Researcher: The target is small ribosomal subunit protein uS8 from a Candidatus Moranbacteria bacterium: MIFDQVADMLSQIRNAQMARSREVVLPASKLKMAVAKVLLESGYLEKVALLKNQEKTSLKITIKYLADGRPKIKGIKKISHPGQRIYVGKDKIAQVKNGFGISIISTSKGVMTGKAAKEAGVGGELICQVW

The starting minibinder is: MDEEIEKLLEEILEKLENGEPPSDETLEKLIKELQKQKANKKAIVYLRVDKNENAYLELDKENGKITLEYTDEKGVKIYLEIEDELKEEEEEEQ

Here is the predicted structure of the unmutated complex.
Amino acid sequence: MIFDQVADMLSQIRNAQMARSREVVLPASKLKMAVAKVLLESGYLEKVALLKNQEKTSLKITIKYLADGRPKIKGIKKISHPGQRIYVGKDKIAQVKNGFGISIISTSKGVMTGKAAKEAGVGGELICQVW
Amino acid sequence: MDEEIEKLLEEILEKLENGEPPSDETLEKLIKELQKQKANKKAIVYLRVDKNENAYLELDKENGKITLEYTDEKGVKIYLEIEDELKEEEEEEQ
Repeated sequence: MIFDQVADMLSQIRNAQMARSREVVLPASKLKMAVAKVLLESGYLEKVALLKNQEKTSLKITIKYLADGRPKIKGIKKISHPGQRIYVGKDKIAQVKNGFGISIISTSKGVMTGKAAKEAGVGGELICQVW
Repeated sequence: MDEEIEKLLEEILEKLENGEPPSDETLEKLIKELQKQKANKKAIVYLRVDKNENAYLELDKENGKITLEYTDEKGVKIYLEIEDELKEEEEEEQ
């Protein structure tokens, strides 16, 4: 079975937002950390921490809520899936919601926003879109 | 001693900058080196990333916490929080 660890992380974030939870804790990995960092850099998360607890390193994500109580992340769309990976070239990276959101792309130079990938002149696997 | 801690912190910070968790081996070595310190019970403050001082290390020996705050060049803060590791070794230290 193909497990999609990023889809799992994004689902946990969405579920935590619906439950109005403050944070999500899940097993750490290079890919999850990189995606979480992009979300943090883009202003969608409040805090990202690695939590070392005895034998285990976890990724702790603090959900960002607006002053009126609504979550900062309004929507998430996972693009690449197990069984169908979606790759885009640098010239075909599209804007999300007319520039009000971001795309997250896994490139040879790391995980970054679509805007950053275009500026760096690289394409990659389109992981998700967040707005 | 200070040199070994700096070496471990540089390795940890490089991993964090690349969006990677540090290895458990590196974290365990850092914890061991910090346990050798006879510092104040509250904190050890250690600032070191090149010459920019973009990292802050806090050791709270009484509560068994280590917190590393790293700020990248874009001003984004990433945290490493270690809990209960120092409390497990408290009796052996003193």

Where do they meet?

Modeller: Binder strand 4 pairs with the target strand running from Lys47 to Lys52. Neighbouring binder residues reach a target helix bearing Lys30, Met33, Lys37, Leu40 and Glu41. All structures and outcomes here are computed, not measured in an assay.

Researcher: Would mutating the binder with Pro21→Thr and Glu85→His leave binding unaffected?

Modeller: No, predicted binding drops. Pro21 rests against target Ser29, Lys30 and Leu50, and Glu85 hydrogen-bonds to the backbone of target Gln54. The mutant has no reliable placement, so its contacts are unknown.

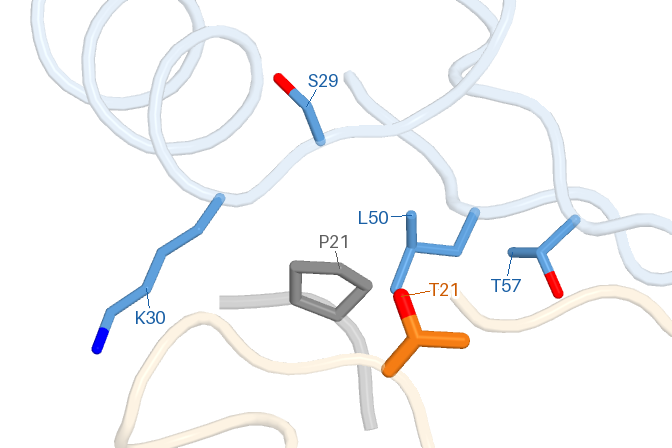
Pro21→Thr near target Ser29, Lys30 and Leu50, with the old side chain gray, the new one orange and target residues blue. Here and below, any dashes link polar atoms that lie close in one sampled model; the discussion ignores those that don't recur across predictions.

Researcher: Do Leu27→Met and Glu81→Lys leave affinity intact?

Modeller: No, predicted affinity falls sharply, leaving the binding position uncertain. Leu27 lies against target Lys52, while Glu81 forms salt bridges with target Lys47 and Lys60. A lysine there could be repelled, though Met27 may also contribute.

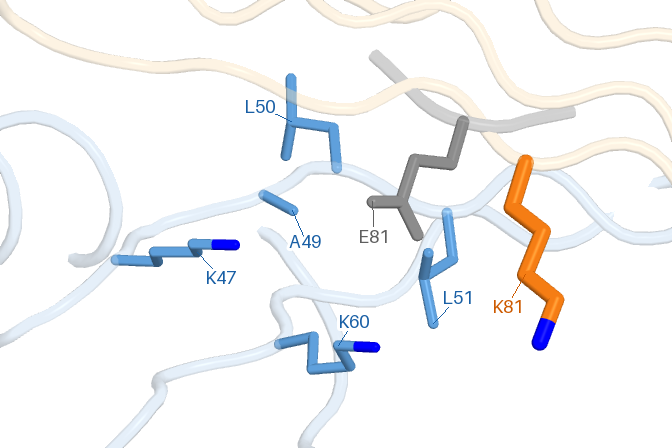
Glu81→Lys near target Lys47 and Lys60.

Researcher: Is Glu20→Val with Val76→Asn a neutral change?

Modeller: No, it is modelled as very detrimental, with no dependable complex. Valine cannot keep Glu20's salt bridge to target Lys30, and polar asparagine may suit target Leu40 less than Val76 does.

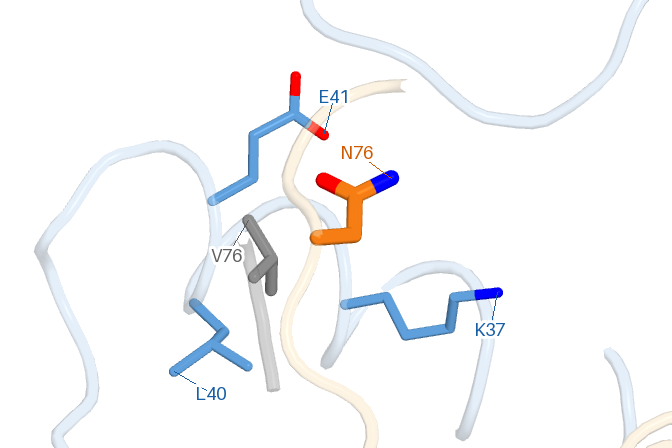
Val76→Asn near target Leu40 and Glu41.

Researcher: Would Leu27→Ile and Ile82→Leu leave binding unaffected?

Modeller: No, binding is expected to drop, and the docking becomes uncertain. Both original residues touch target Lys52. The mutations only move a branch point, so shape may matter.

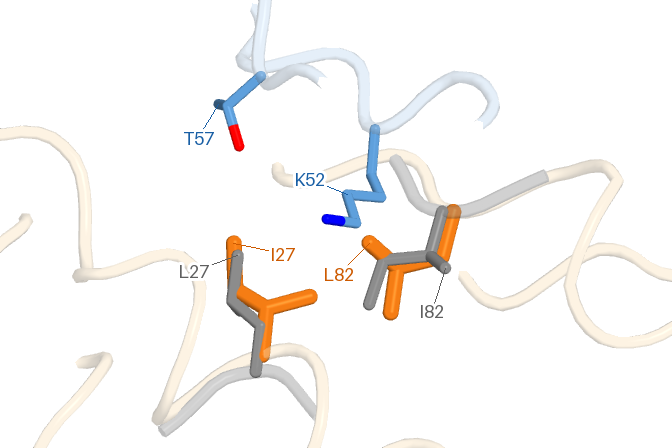
Leu27→Ile and Ile82→Leu near target Lys52 and Thr57.

Researcher: Does affinity stay intact with Asp72→Phe and Val76→Ile?

Modeller: No, computed affinity drops steeply, and no convincing complex emerges. Phenylalanine gives up Asp72's salt bridge to target Lys37, and isoleucine adds bulk where Val76 meets target Leu40 and Glu41. Either could be responsible.

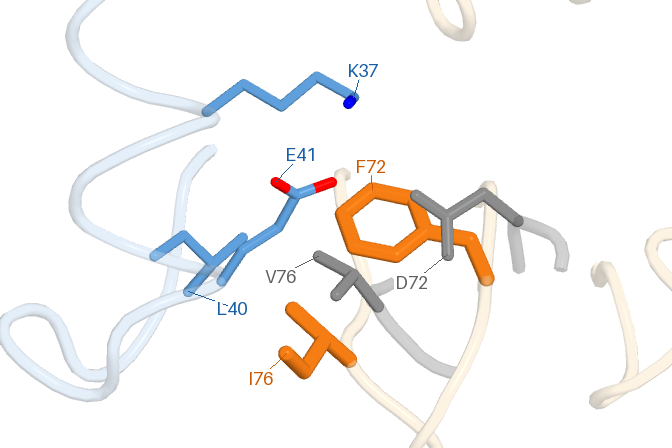
Val76→Ile and Asp72→Phe near target Lys37, Leu40 and Glu41.

Researcher: Are Val76→Tyr and Glu81→Val neutral together?

Modeller: No, they are predicted to be strongly detrimental. The mutant cannot be placed with confidence, but tyrosine might crowd target Leu40, and valine has no charge to pair with target Lys47 and Lys60.

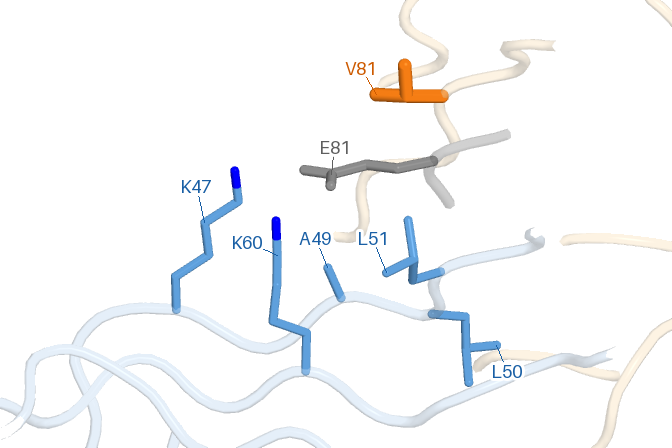
Glu81→Val laid onto the reference pose, near target Lys47 and Lys60.

Researcher: Is it true that Glu28→Leu and Leu80→Gln would leave binding unaffected?

Modeller: No, modelled binding falls a long way, without a trustworthy arrangement. Glu28 only grazes target Lys52, whereas Leu80 sits against target Leu50. Losing that hydrophobic pairing is a plausible cause, though it is not isolated.

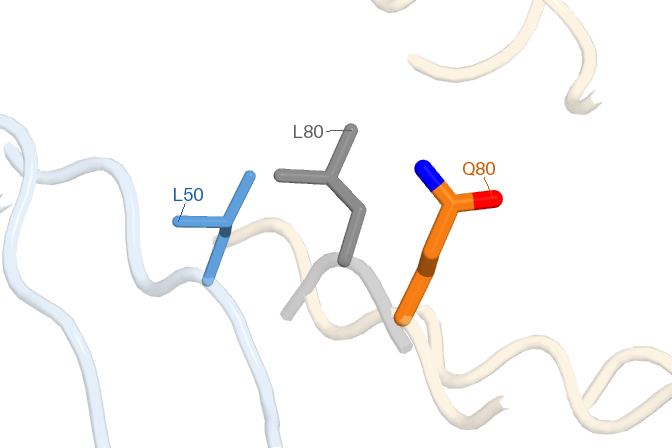
Leu80→Gln near target Leu50.

Researcher: Do Glu20→Tyr and Asp72→Gln preserve affinity?

Modeller: No, predicted affinity is much lower, and the placement is unreliable. The mutations remove the acids that pair with target Lys30 and Lys37, which may cost too much electrostatic attraction.

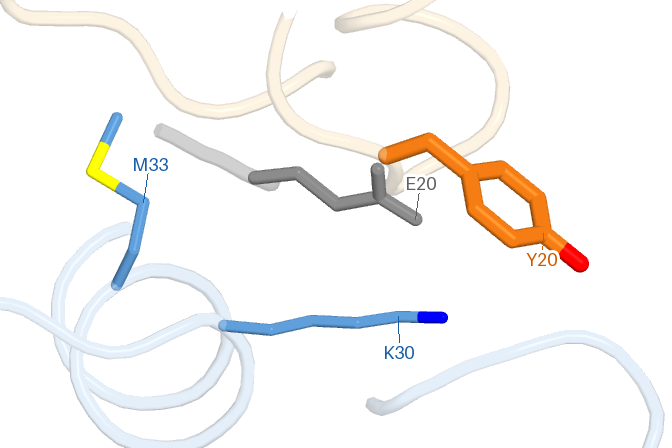
Glu20→Tyr laid onto the reference pose, near target Lys30 and Met33.

Researcher: Is Pro21→Ile neutral?

Modeller: No, it is predicted to be beneficial, and this mutant becomes the reference. Where proline touches target Ser29, Lys30 and Leu50, isoleucine meets Ala28, Ser29 and Thr57. A larger nonpolar side chain may fill this spot better than proline or the earlier threonine.

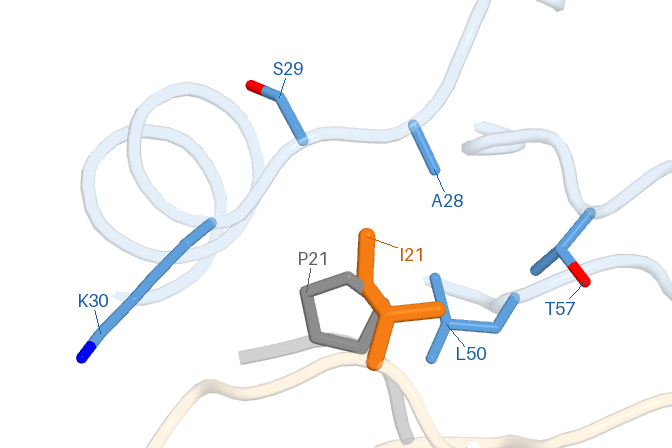
Pro21→Ile near target Ala28, Ser29, Lys30, Leu50 and Thr57.

Researcher: Would Tyr79→Val and Glu85→Tyr leave binding unaffected?

Modeller: No, computed binding drops, so the reference stands. Val79 still touches target Lys47 and Ala49 and keeps the backbone hydrogen bonds to Val48 and Leu50. Tyr85 loses Glu85's hold on target Gln54. Elsewhere, contact with target Leu51 shifts from binder Glu83 to Glu81, and salt bridges from binder Asp72 to target Lys37 and binder Glu81 to target Lys47 disappear, which may explain the decline.

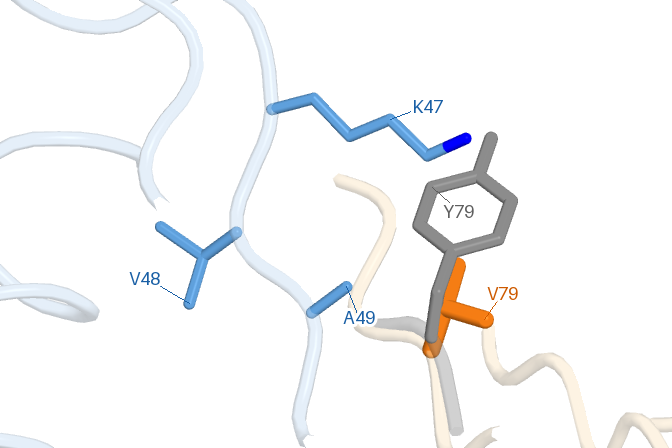
Tyr79→Val near target Lys47, Val48 and Ala49.

Researcher: Do Asp24→Asn and Glu85→Tyr leave affinity intact?

Modeller: No, predicted affinity actually increases, and both mutations enter the reference. Asp24 only brushes target Lys52, Glu55 and Thr57, whereas Asn24 hydrogen-bonds to Lys52. Tyr85 again gives up target Gln54, so that contact looks dispensable. The new hydrogen bond may help, but neither mutation appears alone.

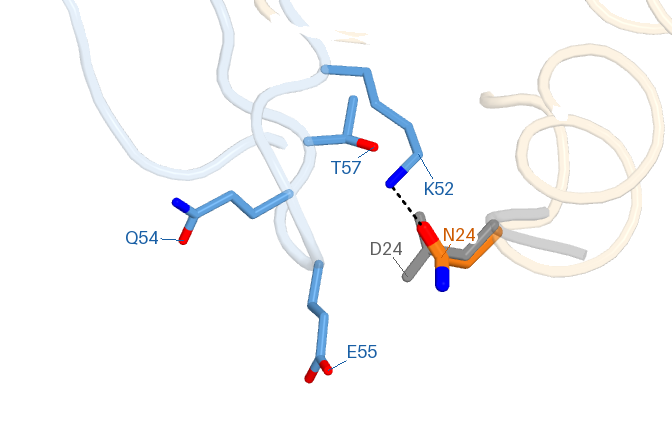
Asp24→Asn near target Lys52, Glu55 and Thr57.

Researcher: Is Asp2→Ser with Glu83→Leu neutral?

Modeller: No, it is modelled as beneficial, and both carry forward. Position 2 has no lasting target contact either way. Leu83 keeps Glu83's contact with target Leu51 and backbone hydrogen bond to Lys52, and also reaches Asn53. Binder Ile31 now touches target Lys52 too. Leucine plausibly suits the nonpolar Leu51, though Ser2 may share the credit.

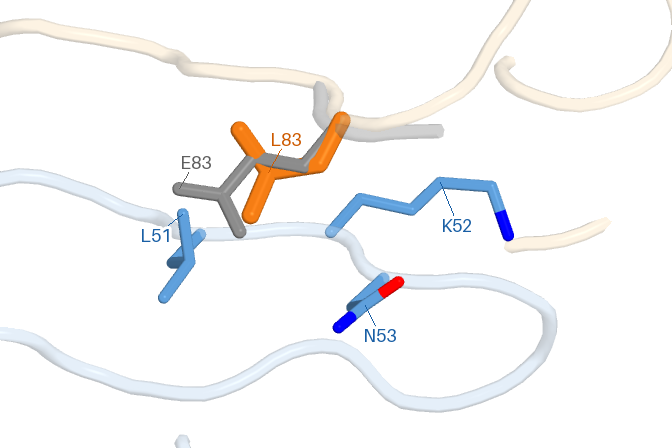
Glu83→Leu near target Leu51, Lys52 and Asn53.

Researcher: Would Glu88→Lys leave binding unaffected?

Modeller: No, binding is expected to drop. Glu88 has no persistent target contact in the reference, and Lys88 merely skims target Glu55. Binder Glu20 loses its packing against target Lys30, and binder Leu83 against target Asn53. The contacts don't show why this spreads so far.

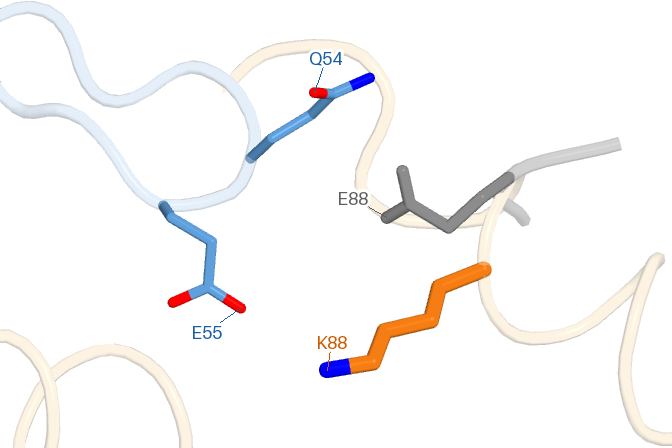
Glu88→Lys near target Gln54 and Glu55.

Researcher: Does Asp72→Trp leave affinity intact?

Modeller: No, predicted affinity plunges, with no credible docking. In the reference, Asp72 has no salt bridge and sits near the like-charged target Glu41, so its contacts don't explain this. Phenylalanine, glutamine and tryptophan are all larger and uncharged, so size or charge could matter.

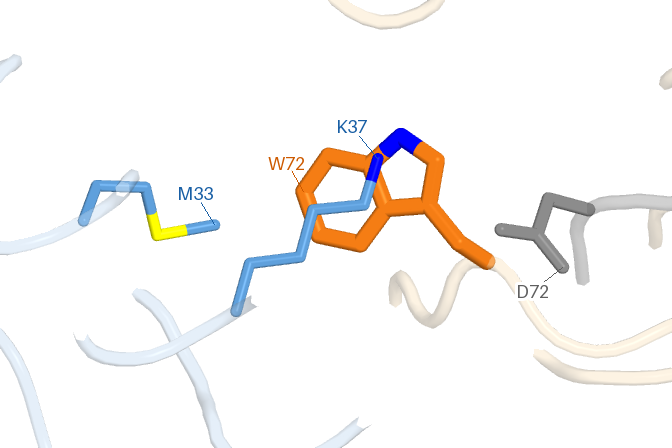
Asp72→Trp laid onto the reference pose, near target Met33 and Lys37.

Researcher: Are Glu28→Gln and Glu81→Tyr neutral?

Modeller: No, they are computed to be highly detrimental. Glu28 forms a salt bridge with target Lys52 in the reference, which Gln28 only grazes. Tyr81 keeps the backbone pairing, hydrogen-bonds to target Lys47 and touches Ala49 and Leu51, but forfeits the salt bridges to Lys47 and Lys60. Binder Ile31 and Leu83 also slip off target Lys52 and Leu51, respectively. The added packing apparently cannot offset these losses.

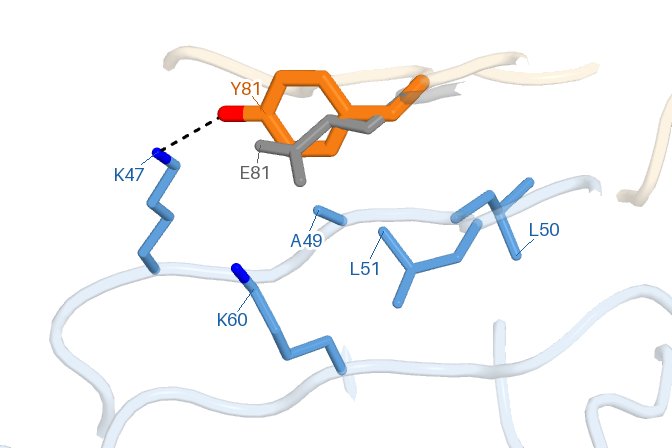
Glu81→Tyr near target Lys47, Ala49, Leu51 and Lys60.

Researcher: Would Val76→Ser leave binding unaffected?

Modeller: No, predicted binding drops. Valine touches target Leu40 and Glu41, but serine reaches only Leu40. Binder Glu81 gains contact with target Leu51, while binder Glu20 stops packing against target Lys30. With asparagine, isoleucine and tyrosine also in weaker mutants, this spot seems to favor a compact nonpolar side chain.

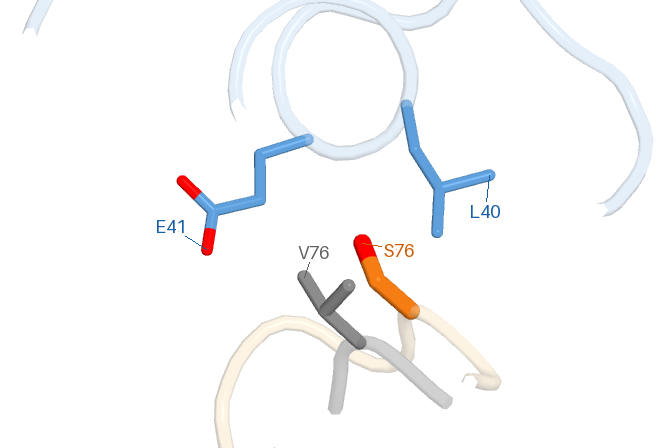
Val76→Ser near target Leu40 and Glu41.

Researcher: Which design comes out best overall?

Modeller: The reference carrying Asp2→Ser, Pro21→Ile, Asp24→Asn, Glu83→Leu and Glu85→Tyr. It is predicted to bind far better than the start, with a confidently modelled interface. Its sequence is: MSEEIEKLLEEILEKLENGEIPSNETLEKLIKELQKQKANKKAIVYLRVDKNENAYLELDKENGKITLEYTDEKGVKIYLEILDYLKEEEEEEQ

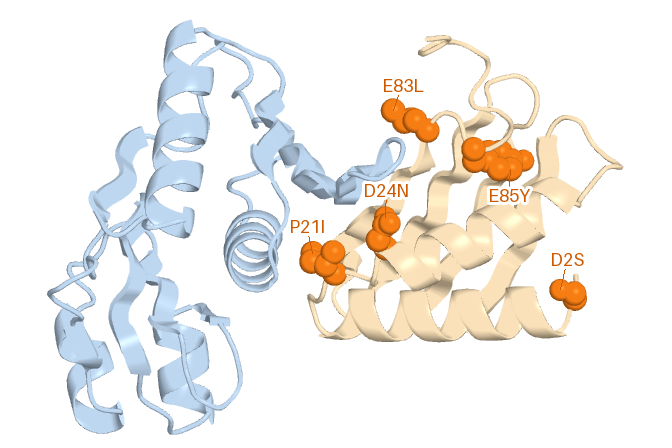
The final complex, with the target pale blue, the binder pale orange and side chains that differ from the start as orange spheres.

Researcher: What does this target want from a binder?

Modeller: The predictions favor a strand, binder residues 79 to 83, paired with the backbone of target Val48, Leu50 and Lys52. Around it they favor nonpolar packing: binder Ile21 on target Ser29, Met33 and Leu50, Val76 on target Leu40, Ile78 on target Met33, Leu80 on target Leu50, and Leu83 on target Leu51.

They also favor acids facing lysines: binder Glu20 at target Lys30, Glu28 at target Lys52, and Glu81 at target Lys47 and Lys60. Binder Asn24, Leu27 and Ile31 further surround target Lys52, and binder Lys74 pairs with target Glu41.

They argue against tryptophan at binder position 72, serine at 76 and lysine at 88, each detrimental alone. Removing those acids or making position 80 polar also looks unfavorable, though that evidence comes from paired mutations.